# Exploring a minibinder's interface with a PilT domain protein

The target is a PilT domain protein from Promicromonosporaceae, possibly one domain of a longer chain. Its binding site is mostly helical, with exposed leucines bordered by polar residues and a proline-containing loop.

Target sequence: MRYLLDTSILVWTLGAPDRLPDEASEILADPEPMIWFSAVNIWEIGIKSSLGRPDFDLNPHLARTTSLQLGFVELHVDGLHAASASDLPHLHSDPFDRLLIAQAITTGATLVTSDRTIARYQGPIKLVS

Starting minibinder, 81 residues: MSIKEKLKELGEKLLSKLEGKEAFLFDIAMRRVIYNVPEANKEEYQKWLEAMRGLLGRFPEKYQEDISEFLKEFEKILKEN

A model of the two together, with the target as the first chain:
Amino acid sequence: MRYLLDTSILVWTLGAPDRLPDEASEILADPEPMIWFSAVNIWEIGIKSSLGRPDFDLNPHLARTTSLQLGFVELHVDGLHAASASDLPHLHSDPFDRLLIAQAITTGATLVTSDRTIARYQGPIKLVS
Amino acid sequence: MSIKEKLKELGEKLLSKLEGKEAFLFDIAMRRVIYNVPEANKEEYQKWLEAMRGLLGRFPEKYQEDISEFLKEFEKILKEN
């Protein structure tokens, strides 16, 4: 089984694990499935940290390094992922989330999210609570 | 004891001294990296140790000595086996 984390789940894992939905904590505690994070996650973290949010103390370099040290696997972004995102129905406008959804569809990894709008897409998506 | 058993005992010792998110993250690293790597892949462990040493200053000061001791003992176990 291969899981791809949405950015909120990754951020909570790395910085505020008490905010994780119980199902996400269960996925992370089981060492058997592969856990992927995306360059899209890292890009979004970089943008959010540059906005100076006081509760967001996770820089993108630290996020990437820590994820690798936890044994998570980095998923790069290619042109197929970017092009596939344009094919998605217009249910969600956030370009980071659309790209993550496209990556899950093209790779077959299950996207782990607590976002009900993301969960409306057809594809390998696990809504956690 | 086998290398895996030595690393598990060492990892559990550090985990018992950690709280909150540091305990959570270290438990994940123990399960995915430390316990499940074949004994023959010492080069990947050396890279992991180097990266952890570079991050040491980002941990809360109260854990830094315990983490540093863990990293020294981990390296010693790898070199002796």

All structures and outcomes here come from computational predictions of the interface, not from measurements.

The binder meets the target through its second and third helices. Each variant is built on, and compared with, the best design so far, called the template.

## 1. F24Y and R32F

Is predicted binding better after F24Y and R32F? No, it is far worse. In the template's second helix, F24 rests against target T13, P17 and L20, while R32 hydrogen-bonds to the target backbone at D30 and P33. The variant has no reliable docked position. Phenylalanine cannot replace those bonds, but either mutation could be responsible.

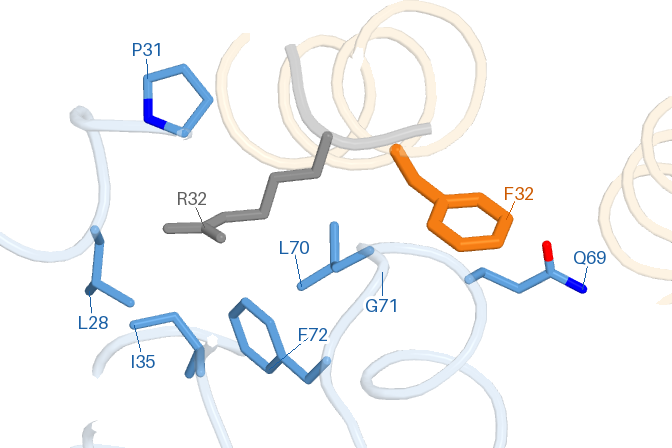
R32F overlaid on the earlier pose near target P31, I35 and F72, with the old side chain gray, the new one orange and target residues blue. In every panel, a dashed line is a polar contact in that particular model; a bond that most other predictions lack is treated as absent in the text.

## 2. R58M

How does predicted binding shift with R58M? It hardly moves, so the template stays. Methionine touches target L62 from the third helix just as arginine does, suggesting that this contact needs no charge.

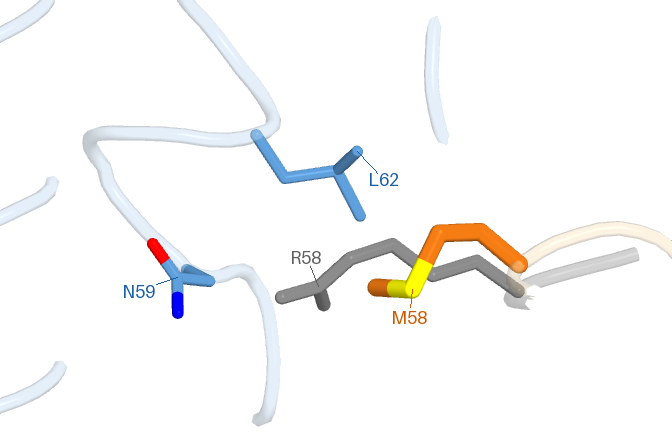
R58M beside target N59 and L62.

## 3. R31K and E80M

Do R31K and E80M leave modelled binding unchanged? No, it goes up, and both enter the template. Lysine keeps arginine's contact with P31 in the target's loop, while position 80, in the binder's fourth helix, has no lasting target contact before or after. The contacts do not explain the gain.

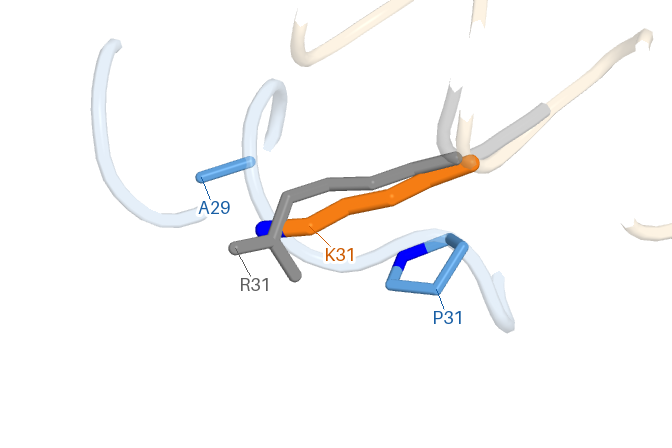
R31K beside target A29 and P31.

## 4. L55Y

Does L55Y outperform the template? No, it is predicted to bind less well. This third-helix position trades target T65 for L62, and a backbone hydrogen bond between binder W48 and target Q69 disappears. Tyrosine's polar-tipped ring may fit less comfortably than leucine.

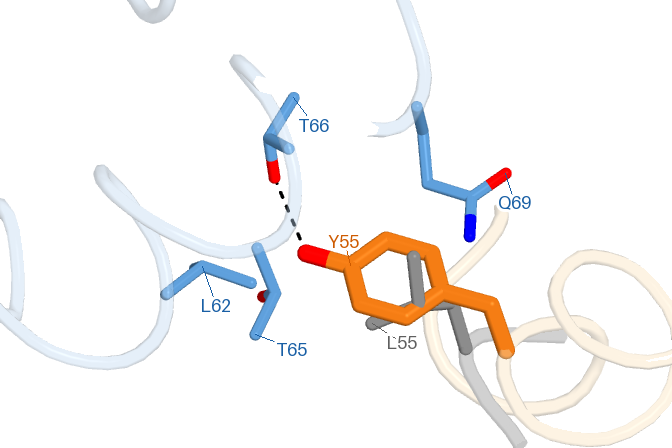
L55Y among target L62, T65, T66 and Q69.

## 5. F24I and L55E

What do F24I and L55E mean for binding? A large predicted reduction. The template's F24 reaches target T13, P17, L20 and L28, whereas isoleucine meets only P17 and D18. Binder residue 55, now charged, moves from target T65 to Q69. Losing nonpolar packing at either position could account for the drop.

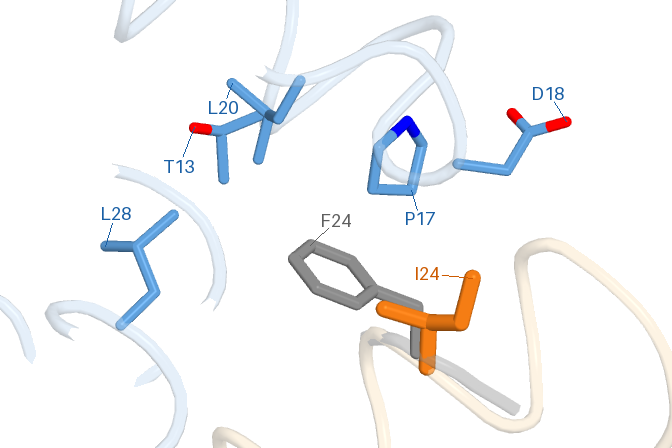
F24I near target T13, P17, D18, L20 and L28.

## 6. R32V

Does R32V make a better binder? No, a far worse one in the prediction, with no convincing bound arrangement. The template's arginine bonds to the target loop's backbone and lies against target P31, I35 and F72. Valine's short, nonpolar side chain probably cannot stand in for it.

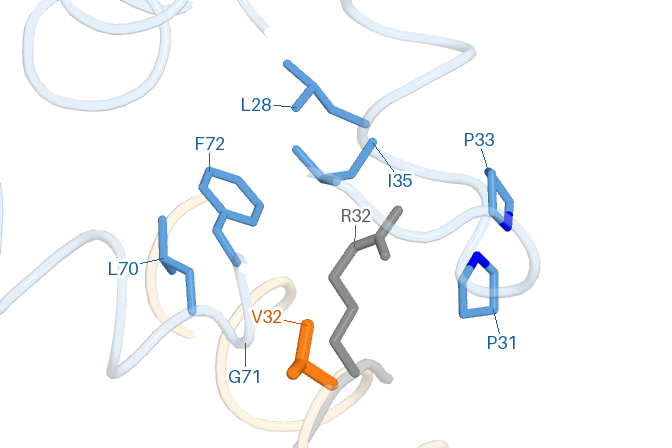
R32V overlaid on the earlier pose near target P31, P33, I35 and F72.

## 7. L25K and L55A

Is binding expected to improve after L25K and L55A? No, it falls steeply. Binder L25 ordinarily touches target L70, and binder L55 touches target T65, but this variant cannot be placed with confidence. A charge beside the target's leucine, a smaller side chain at 55, or both may be the cause.

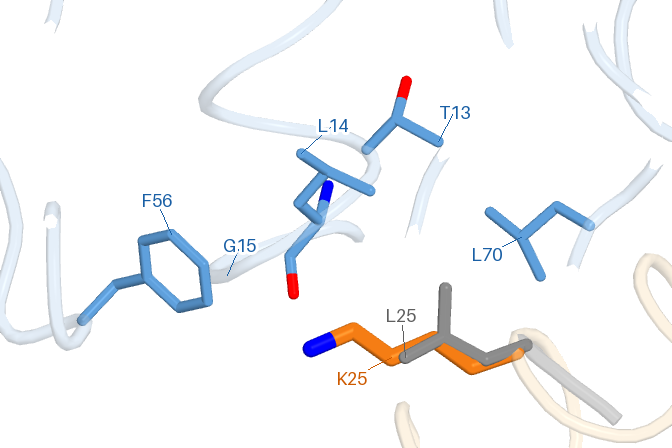
L25K overlaid on the earlier pose near target T13, L14 and L70.

## 8. A29W and R58K

Which way does computed binding move, if at all, with A29W and R58K? Downward. Tryptophan keeps alanine's contact with target L70 and adds a hydrogen bond to the backbone of target Q69, while lysine still meets target L62. However, binder I28 loses target L70 and F72, and binder R32 also loses F72. The bulky ring may displace its second-helix neighbors, though its effect is not isolated.

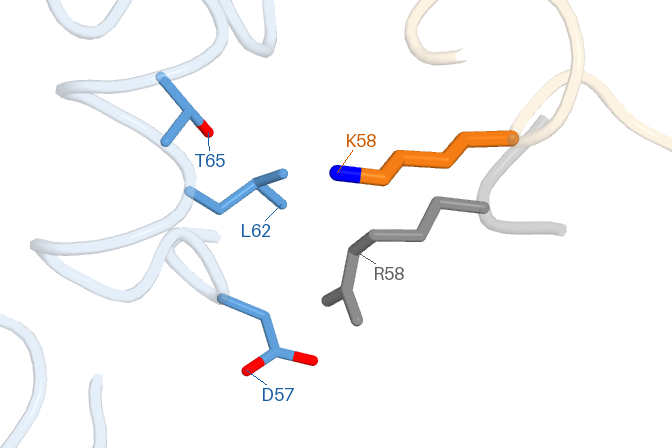
R58K near target D57, L62 and T65.

## 9. K21R and A29G

Does predicted binding stay the same with K21R and A29G? No, it goes down. Arginine preserves lysine's contacts with target G15 and P17, but glycine only grazes target L70. Despite new contacts elsewhere, the backbone bond between binder W48 and target Q69 is lost. Removing alanine's methyl group could loosen both packing and helix, although K21R may contribute.

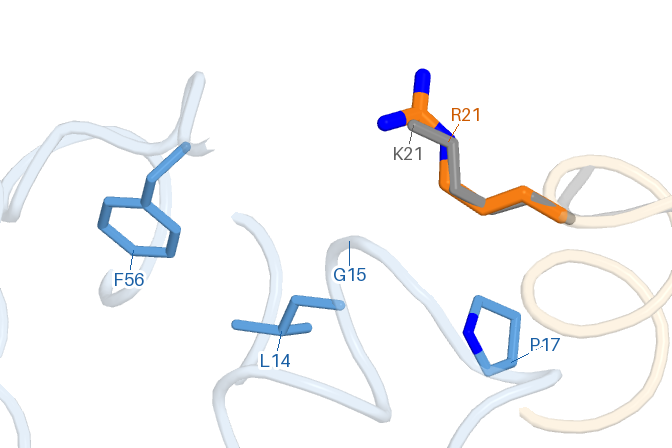
K21R near target L14, G15 and P17.

## 10. K31R and L55F

Do K31R and L55F beat the template? No, they are predicted to perform alike, and neither is kept. Binder residue 31 still touches target P31. Phenylalanine exchanges target T65 for T66, Q69 and L70. Binder R58 gains hydrogen bonds to target T66 and Q69, while binder W48 loses backbone bonding to Q69, so gains and losses may cancel.

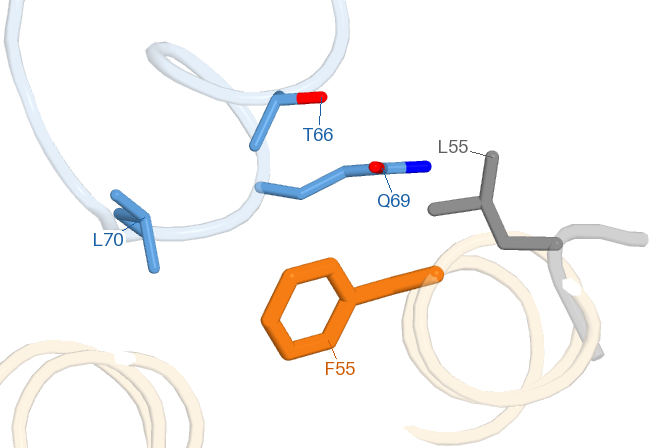
L55F near target T66, Q69 and L70, with the old binder overlaid on the new pose.

## 11. R32M

What is the consequence of R32M? Greatly reduced predicted binding, with no dependable docking. Methionine is long and flexible but cannot donate arginine's hydrogen bonds to the backbone of target D30 and P33. Length alone appears insufficient.

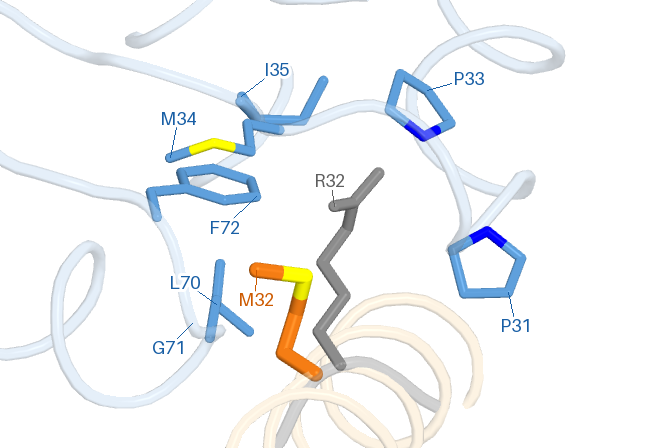
R32M overlaid on the earlier pose near target P31, P33, I35 and F72.

## 12. R58K and M80E

Do R58K and M80E improve the binder? No, modelled binding is about the same, and the template stands. Lysine lacks arginine's steady contact with target L62, and binder residue 80 remains outside the interface. This tolerance hints that A29W is the costlier mutation in variant 8.

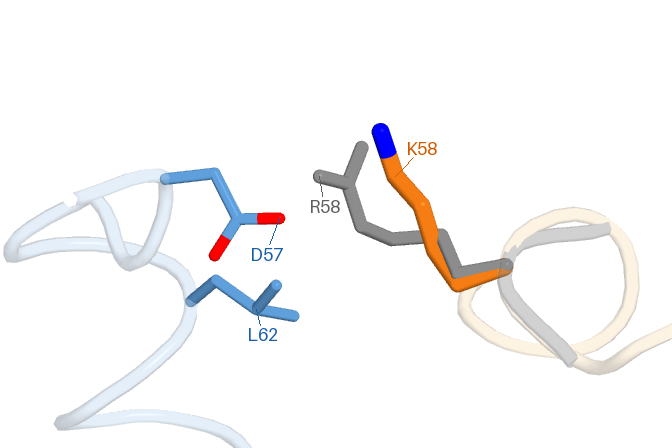
R58K near target D57 and L62.

## 13. M30H

Is computed binding better after M30H? Yes, and this becomes the template. Neither side chain at this second-helix position consistently touches the target. Elsewhere, binder Y35 gains target P31 and E32, and binder L55 gains target Q69, so the benefit may be indirect.

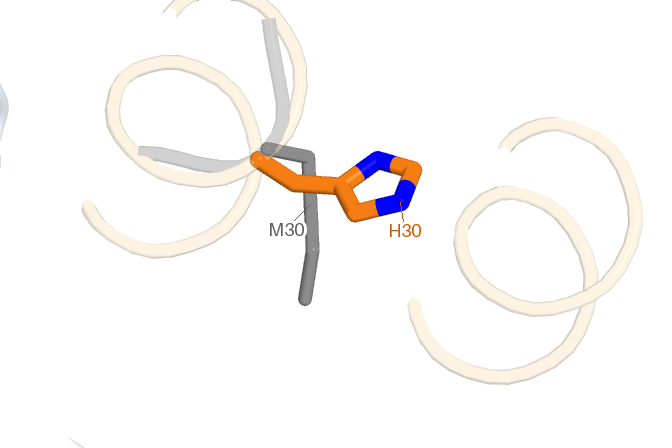
M30H, with no target residue close enough to draw.

## 14. P38N

Does P38N shift predicted binding at all? It shifts sharply upward, and the mutation is carried forward. Neither residue holds a target contact, yet the interface rearranges. Binder A51 picks up target Q69, and binder L55 picks up target L70. Binder R32 bonds to the target backbone at L28 instead of P33 and leaves target F72, while binder W48 loses its backbone bond to Q69. Proline constrains a helix, so replacing it may let the second helix settle differently.

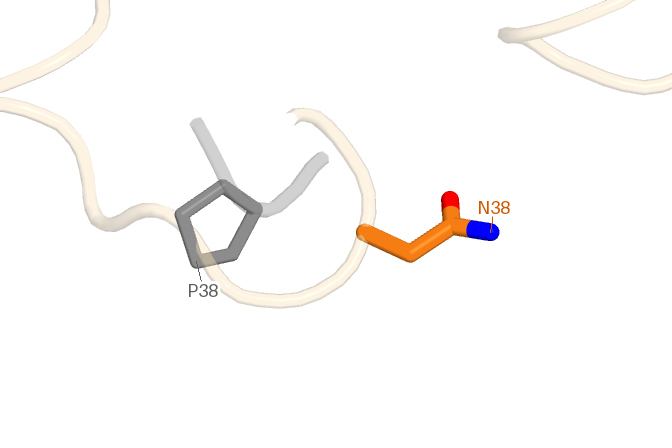
P38N, with no target residue near enough to show.

## 15. I28W

Does I28W leave expected binding unchanged? No, it drops dramatically, and the bound position becomes uncertain. The template's isoleucine nestles among target L28, L70 and F72. Tryptophan is also hydrophobic, but probably too large for that space.

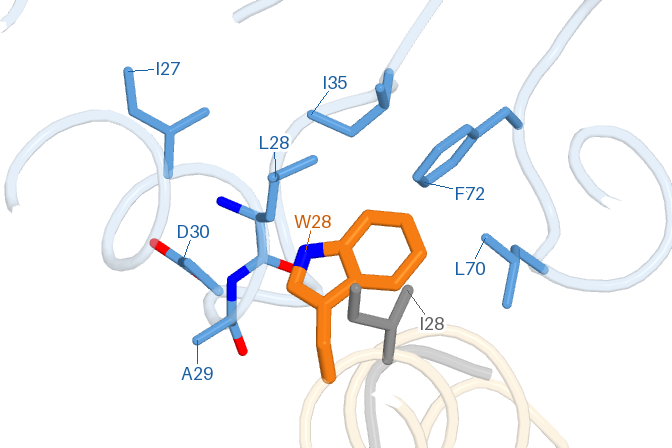
I28W overlaid on the earlier pose near target L28, L70 and F72.

## 16. R32P

Does R32P outperform the template? No, predicted binding falls far short, and no trustworthy complex emerges. Arginine here bonds to the backbone of target L28 and D30 and leans on target P31. Proline cannot supply those bonds and may also distort the helix.

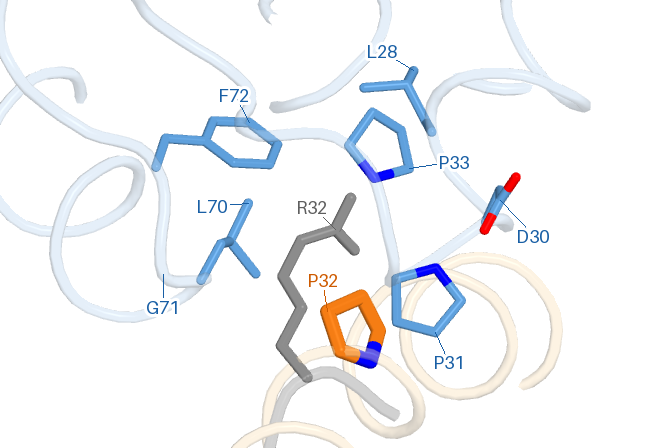
R32P overlaid on the earlier pose near target L28, D30 and P31.

## 17. L55G and R58Q

What follows from L55G and R58Q? Much weaker modelled binding. Glycine gives up leucine's contacts with target Q69 and L70. Glutamine merely brushes target L62 and lacks the hydrogen bonds that the template's R58 now makes to target T66 and Q69. Binder I28 and Y35 also lose target L28 and P31, respectively. Either mutation could loosen the third helix's hold.

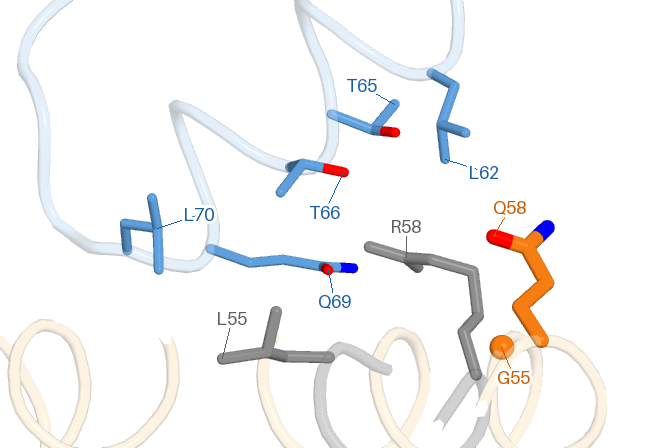
L55G and R58Q near target L62, T66, Q69 and L70.

## 18. L55N

Does L55N make a better binder? No, it is predicted to be far worse. Asparagine hydrogen-bonds to target Q69 but gives up leucine's packing against Q69 and L70. Binder I28 and Y35 lose the same contacts as in the previous variant, this time with R58 retained. Nonpolar bulk at 55 therefore seems to help seat the wider interface.

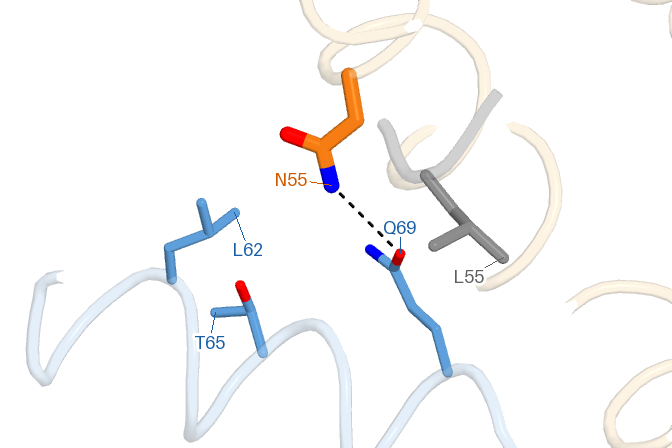
L55N near target L62, T65 and Q69, with the old binder overlaid on the new pose.

## What this target wants

The best design is variant 14, carrying M30H, R31K, P38N and E80M. Its interface is confidently modelled, and its predicted binding is far better than the starting design's.

Final sequence: MSIKEKLKELGEKLLSKLEGKEAFLFDIAHKRVIYNVNEANKEEYQKWLEAMRGLLGRFPEKYQEDISEFLKEFEKILKMN

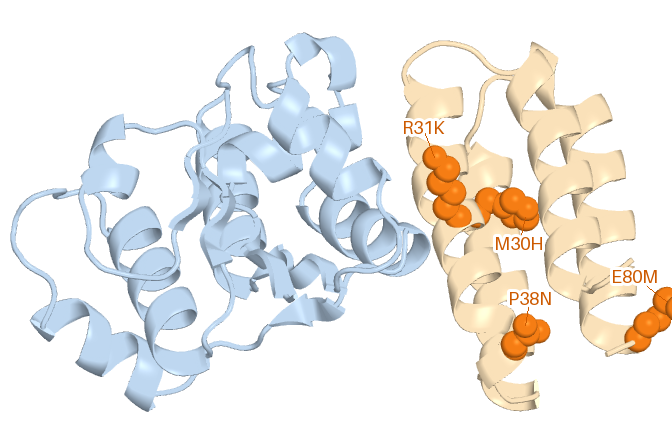
The final complex, with the target pale blue, the binder pale orange and side chains that differ from the start as orange spheres.

The predictions favor a nonpolar face on the binder's second helix. F24 covers target T13, P17, L20 and L28, while binder L25, I28 and A29 gather around target L70. An aromatic ring at 24, leucine at 25 and alanine at 29 look suitable, though these positions change only in paired mutations. At 28, isoleucine fares far better than tryptophan.

The clearest preference is for arginine at binder position 32, hydrogen-bonding to the target backbone. On the third helix, position 55 favors a hydrophobic side chain against target Q69 and L70: leucine, or possibly phenylalanine. Binder R58 bonds to target T66 and Q69 in the final design, although earlier templates tolerate methionine or lysine there. Outside the direct contacts, histidine at 30 and asparagine at 38 improve predicted binding.

The predictions argue against replacing binder R32, crowding the patch around target L70 with tryptophan, or making binder position 55 tiny or polar.